# A helical minibinder against the cyanobacterial ATP synthase epsilon chain

A proline in a short loop marked one end of this site on the ATP synthase epsilon chain from Cyanophyceae. Beside it, strands presented a greasy face of isoleucine, methionine and phenylalanine, covered by an 87-residue, two-helix minibinder. All structures and binding outcomes here came from prediction, not experiment.

Target sequence: MTLTVQVVTPAGVVWQAIAQEVILPSTTGHLGVLSGHIPLMTFIDTGVMRVRTGQEWMAIAVMNGFAQIGADEVTVIVNGAECGNQIDRQVAQADVDAATEQVTQAESRRDRIKADQALKRAQVRLKATQET

Starting binder: MKLNIKEILKLFLKILMKFAATQIAQLSKAKKKDPKHYKKAADEFEKQFKKAAKIYRDFEENYKEEERKEKKSDKKDDDDDFFKDFQ

Each mutant was made from the running best and compared with it. Mutations always refer to the binder.

## The proline loop and neighbouring strands

The first mutant was F12W+F59V+N62Q+Y63V. Binder F12 had touched target I77, while F59 lay against target T9, P10, I77, V78 and N79, with a backbone hydrogen bond to N79. Binder N62 also bonded to N79, and both it and, faintly, Y63 met target P10. By the model, the mutant was far less likely to bind. It could not be placed reliably, and no single mutation could be blamed.

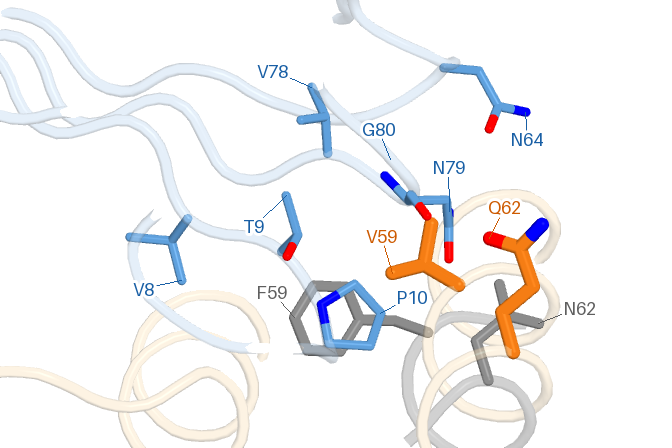
F59V and N62Q overlaid on the earlier pose near target P10 and N79, with old side chains gray, new ones orange and target residues blue. These views use one predicted model apiece and draw its polar contacts as dashes; only those that persist from model to model count as bonds in the text.

F59M alone changed the ring between target P10 and I77. Predicted binding became far less likely, with no dependable pose. Methionine is hydrophobic too, so this spot probably needed the broad, rigid face of phenylalanine.

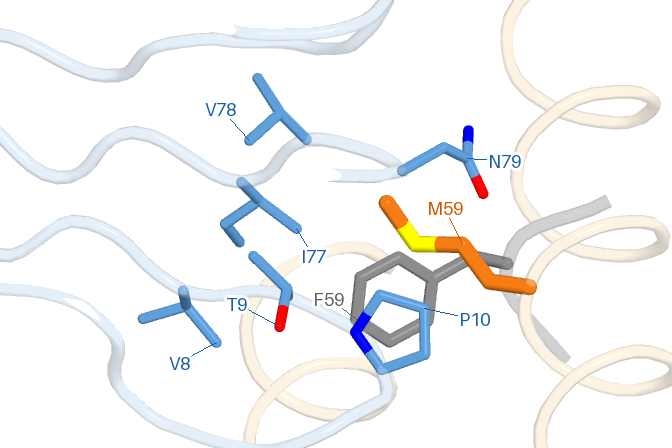
F59M overlaid on the earlier pose beside target T9, P10, I77 and N79.

In M1S+K2N+Q48D+D80K, binder M1 had grazed target Q6 and Q16, Q48 had rested on target F43, and the others had no lasting contact. The model found this mutant more likely to bind, and it became the running best. S1 lost its contacts, N2 brushed target Q16 and D48 stayed on F43, none of which clearly explained the gain.

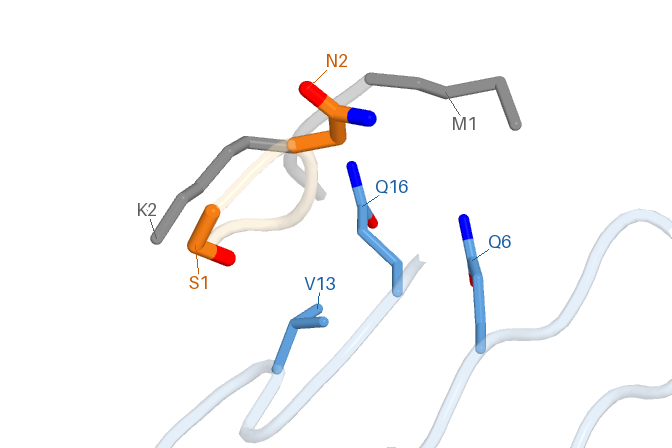
M1S and K2N near target Q6, V13 and Q16, with the old binder overlaid on the new pose.

## The hydrophobic face and the binder's ends

Next came S1V+I15Y+A52W+D58Q. Binder S1 had been free, I15 had met target M41 and Q68, A52 had met target F43 and F66, and D58 had skimmed target N79. Binding was less likely, by the model. Y15 added target F66, W52 added M41 and Q58 hydrogen-bonded to target N64, but binder L16 lost F66. The larger rings may have crowded this face.

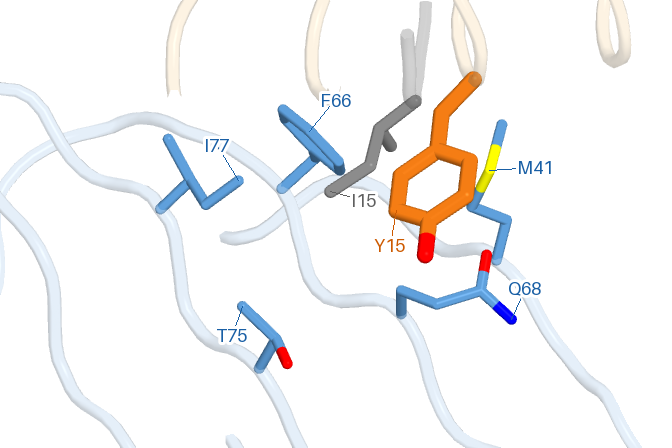
I15Y among target M41, F66, Q68, T75 and I77.

I5K replaced a side chain that only grazed target P10. The mutant was predicted more likely to bind and was carried forward. K5 lightly touched target P10 and A11, and binder L3 settled on target V13. Lysine may have suited this rim because its carbon chain can lie on the loop while its charge stays in water.

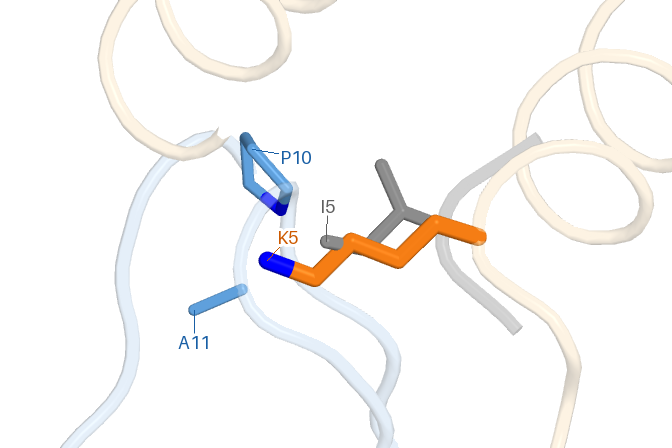
I5K beside target P10 and A11.

F86W altered a residue with no sustained target contact. The modelled likelihood of binding was about the same, and the running best stood. The tryptophan stayed off the target too.

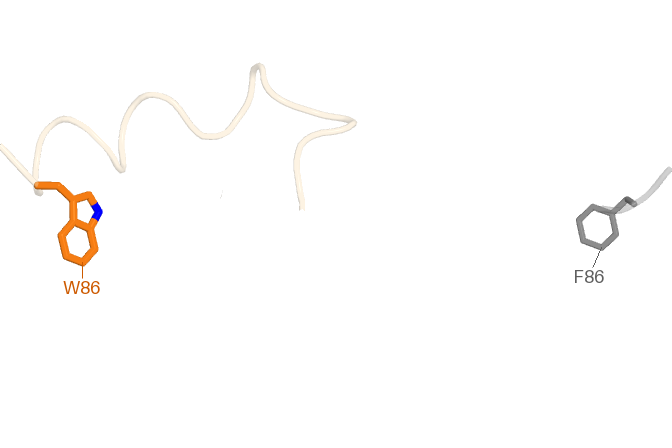
F86W, with the old binder overlaid on the new pose and no target residue close enough to draw.

## The core, from I77 to F43

F59M was tried again on the updated binder, where the ring still bridged the target's proline loop and I77. The model again made binding far less likely and settled on no pose. The intervening mutations had evidently not relieved the dependence on phenylalanine.

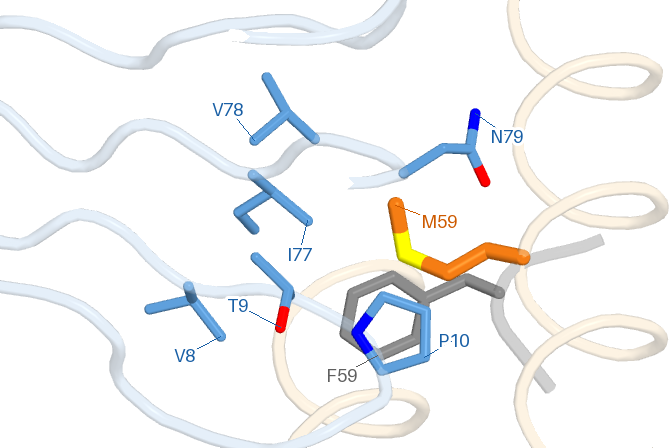
F59M against target T9, P10, I77, V78 and N79.

I15L+F19W+D58S+F59K changed that ring along with binder I15, which touched target F66, Q68 and I77, F19, which touched target M41, F43 and F66, and D58, which skimmed target N79. This mutant was far less likely to bind, by the model, and its placement was uncertain. A charge in the greasy seat of F59 was a plausible cause, though not isolated.

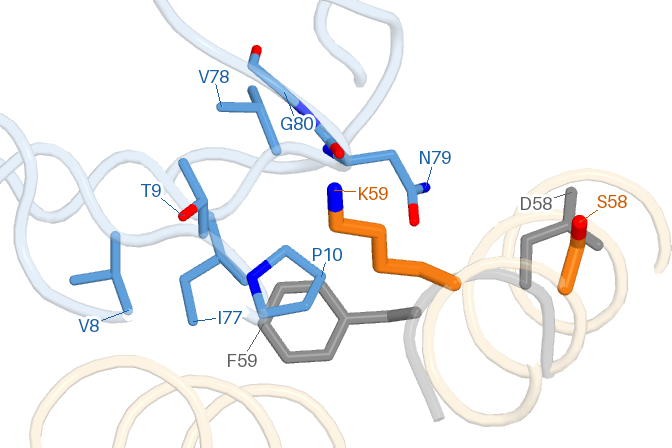
F59K and D58S overlaid on the earlier pose near target P10, I77 and N79.

In L11I+I15L+D48I, binder L11 and I15 had shared target I77, and D48 had leaned on target F43. Predicted binding was far less likely. I11 now only brushed I77, and L15 left target I77 and Q68 for M41 while keeping F66. I48 stayed on F43, and binder K51 gained a salt bridge to target D45. Leucine and isoleucine branch differently, so the swaps may have spoiled a close fit around I77.

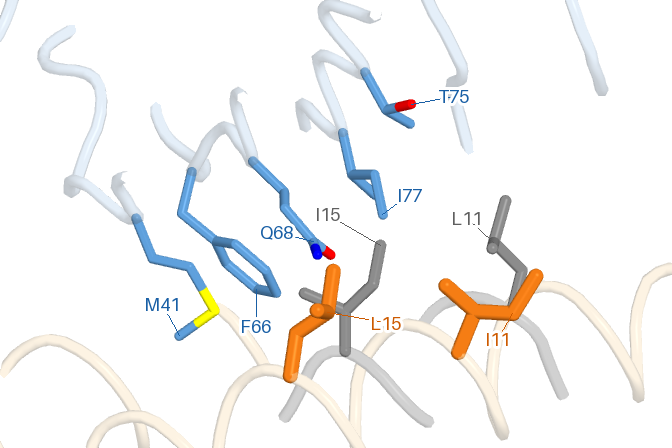
I15L and L11I near target M41, F66, Q68 and I77.

S1F+I15F+D48H+I55T followed. Binder S1 had by then a backbone hydrogen bond to target Q16, I15 lay on target F66, Q68 and I77, and D48 and I55 met target F43, with I55 also on G65. The model rated binding far less likely. F15 shifted toward target M41 and F43, binder F19 lost M41, and H48, K51 and T55 all left F43. New polar bonds to target N64 and D45 apparently could not offset the disturbed packing.

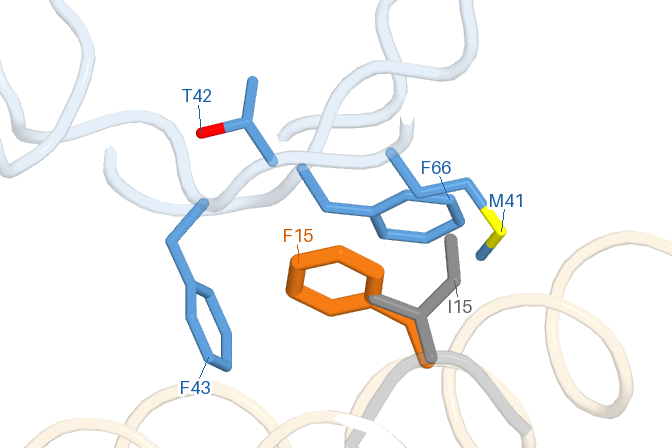
I15F near target M41, T42, F43 and F66, with the old binder overlaid on the new pose.

K40I+E44I+F86W changed binder positions away from the interface. By the model, binding was about as likely as before, and the mutant was not kept. The added hydrophobic surface found nothing on the target to cover.

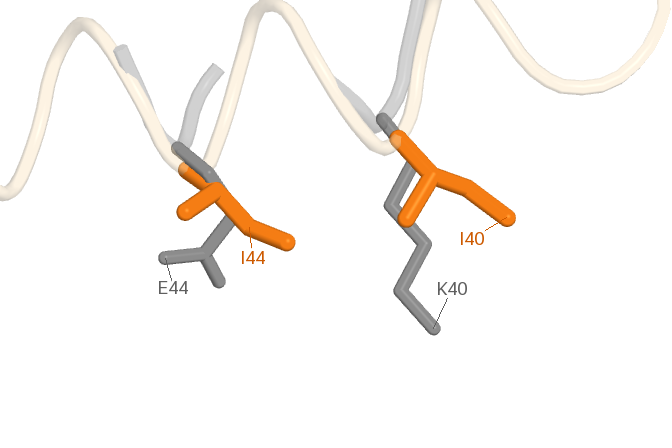
K40I and E44I, with no target residue close enough to draw.

In L3T+F12D+F19I+K51E, binder L3 had touched target V13, F12 had covered target F66 and I77, F19 had spanned target M41, F43 and F66, and K51 had lain along F43. The prediction was that binding was far less likely, with no trustworthy pose. Removing two rings and putting an acid against the hydrophobic face probably contributed.

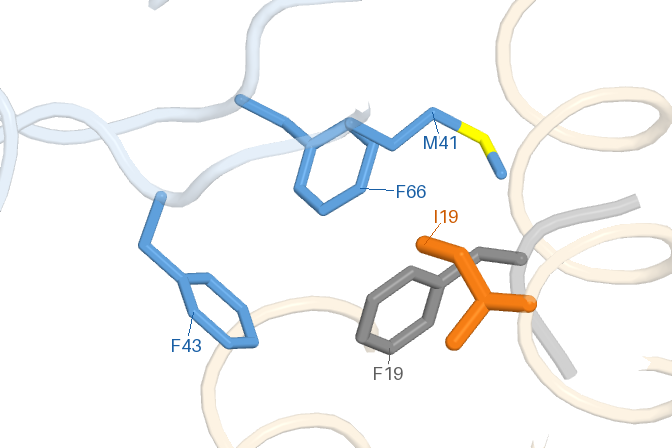
F19I overlaid on the earlier pose beside target M41, F43 and F66.

## Around P10 and M41

T22Q+Y63L+D85L involved light contacts, binder T22 with target M41 and Y63 with target P10, while D85 had none. This mutant was more likely to bind, by the model, and became the running best. L63 sat more fully on P10, and Q22 still grazed M41. Binder I8 traded target G12 for P10, L11 gained target V8, and K51 hydrogen-bonded to target T27. Closer packing around the proline may have helped, though Y63L was never tested alone.

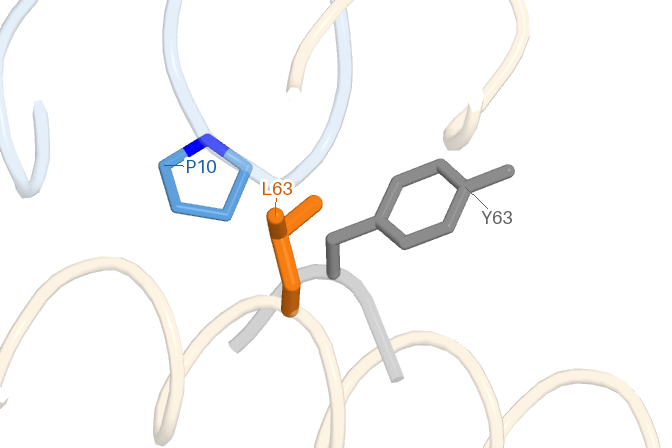
Y63L beside target P10.

L3E+I8T+F59Y+N62Y changed binder L3 on target V13, I8 on target V8 and P10, and F59 and N62, both touching target P10 and N79. Modelled binding was far less likely, and no clear pose emerged. Tyrosine kept a ring at 59, but its hydroxyl may not have fitted, and the other mutations could also have been responsible.

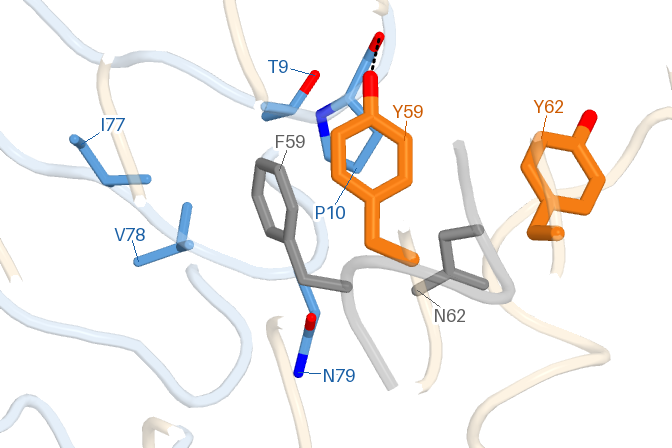
F59Y and N62Y near target T9, P10, I77 and N79.

None of the residues replaced in A25R+F49K+D81S+F86W had held a target contact. The model judged the mutant more likely to bind, so it took over as the running best. The new side chains also stayed clear, but binder I15 gained target T75, F19 gained target T42 and A52 gained target F66. The effect seemed indirect, perhaps a shift in how the helices sat.

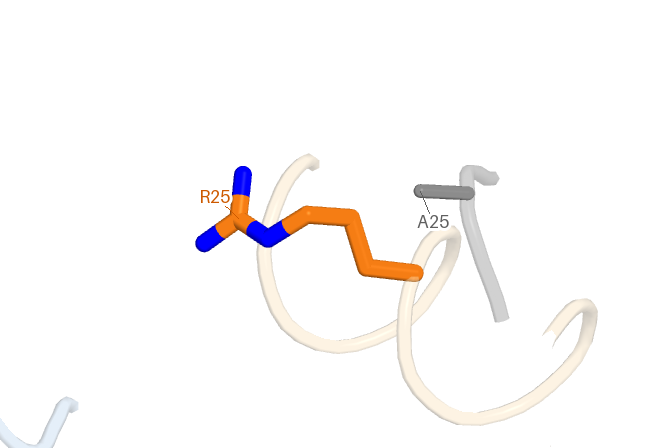
A25R, with no target residue close enough to draw.

In N4T+K5L+I8T+E66V, binder N4 had been free, while K5, I8 and E66 all met target P10, with I8 also on V8 and E66 on A11. The predicted chance of binding hardly moved, and the running best stayed. L5 only skimmed P10, T8 lost V8, V66 kept its contacts, and binder I55 gained a backbone hydrogen bond to target N79. This rim appeared fairly tolerant.

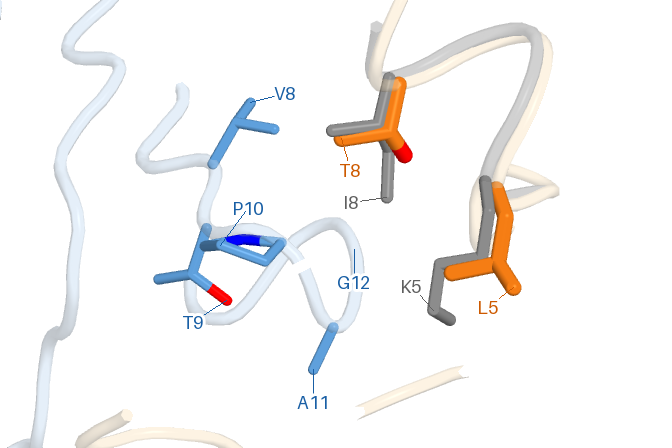
I8T and K5L along target V8, T9, P10, A11 and G12.

K18E+D48Q+F59L+E66D altered binder K18 on target M41, D48 on target F43, F59 between the loop and I77, and E66 on target P10 and A11. By the model, it was far less likely to bind. E18 and Q48 kept their partners, but D66 lost the loop. L59 retained only P10 and the backbone bond to N79, suggesting that leucine could not fill the ring's space.

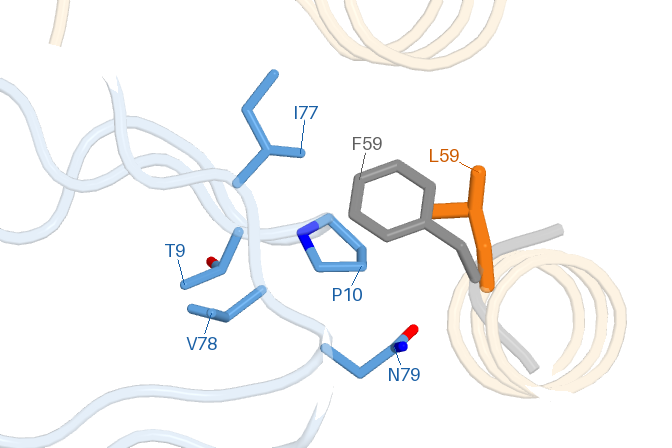
F59L beside target T9, P10, I77, V78 and N79.

## What the target wants

The best design combined M1S+K2N+Q48D+D80K, I5K, T22Q+Y63L+D85L and A25R+F49K+D81S+F86W. Its interface was confidently modelled, and it was predicted far more likely to bind than the starting binder.

Final binder: SNLNKKEILKLFLKILMKFAAQQIRQLSKAKKKDPKHYKKAADEFEKDKKKAAKIYRDFEENLKEEERKEKKSDKKDDDKSFFKLWQ

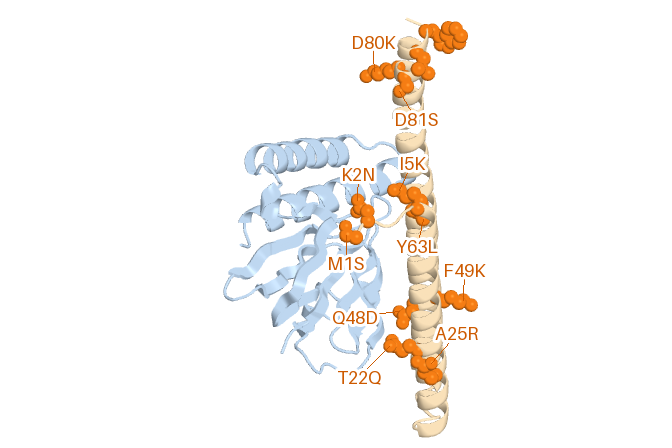
The final complex, with the target pale blue, the binder pale orange and side chains differing from the start shown as orange spheres.

Above all, the predictions favored phenylalanine at binder 59, between target P10 and I77. Every mutant that replaced it fared far worse, although only methionine was tested alone. Around it, they favored N62 bonding to target N79, leucine at 63 on P10 and, over the original isoleucine, lysine at 5.

Across the strands, they favored keeping binder L11, F12 and I15 around target I77, F19 over target M41, F43 and F66, and a small A52 with hydrophobic I55 against F43 and F66. That evidence came from combined mutations, but leucine, tyrosine and phenylalanine at 15 all appeared only in poorer mutants. Polar residues suited the border, where binder Q22 bonded to the backbone of target M41 and K51 reached target T27 and D45.

The predictions argued against putting charges or extra bulk in the core, treating hydrophobic side chains as interchangeable, and giving up core packing for polar bonds at the edge.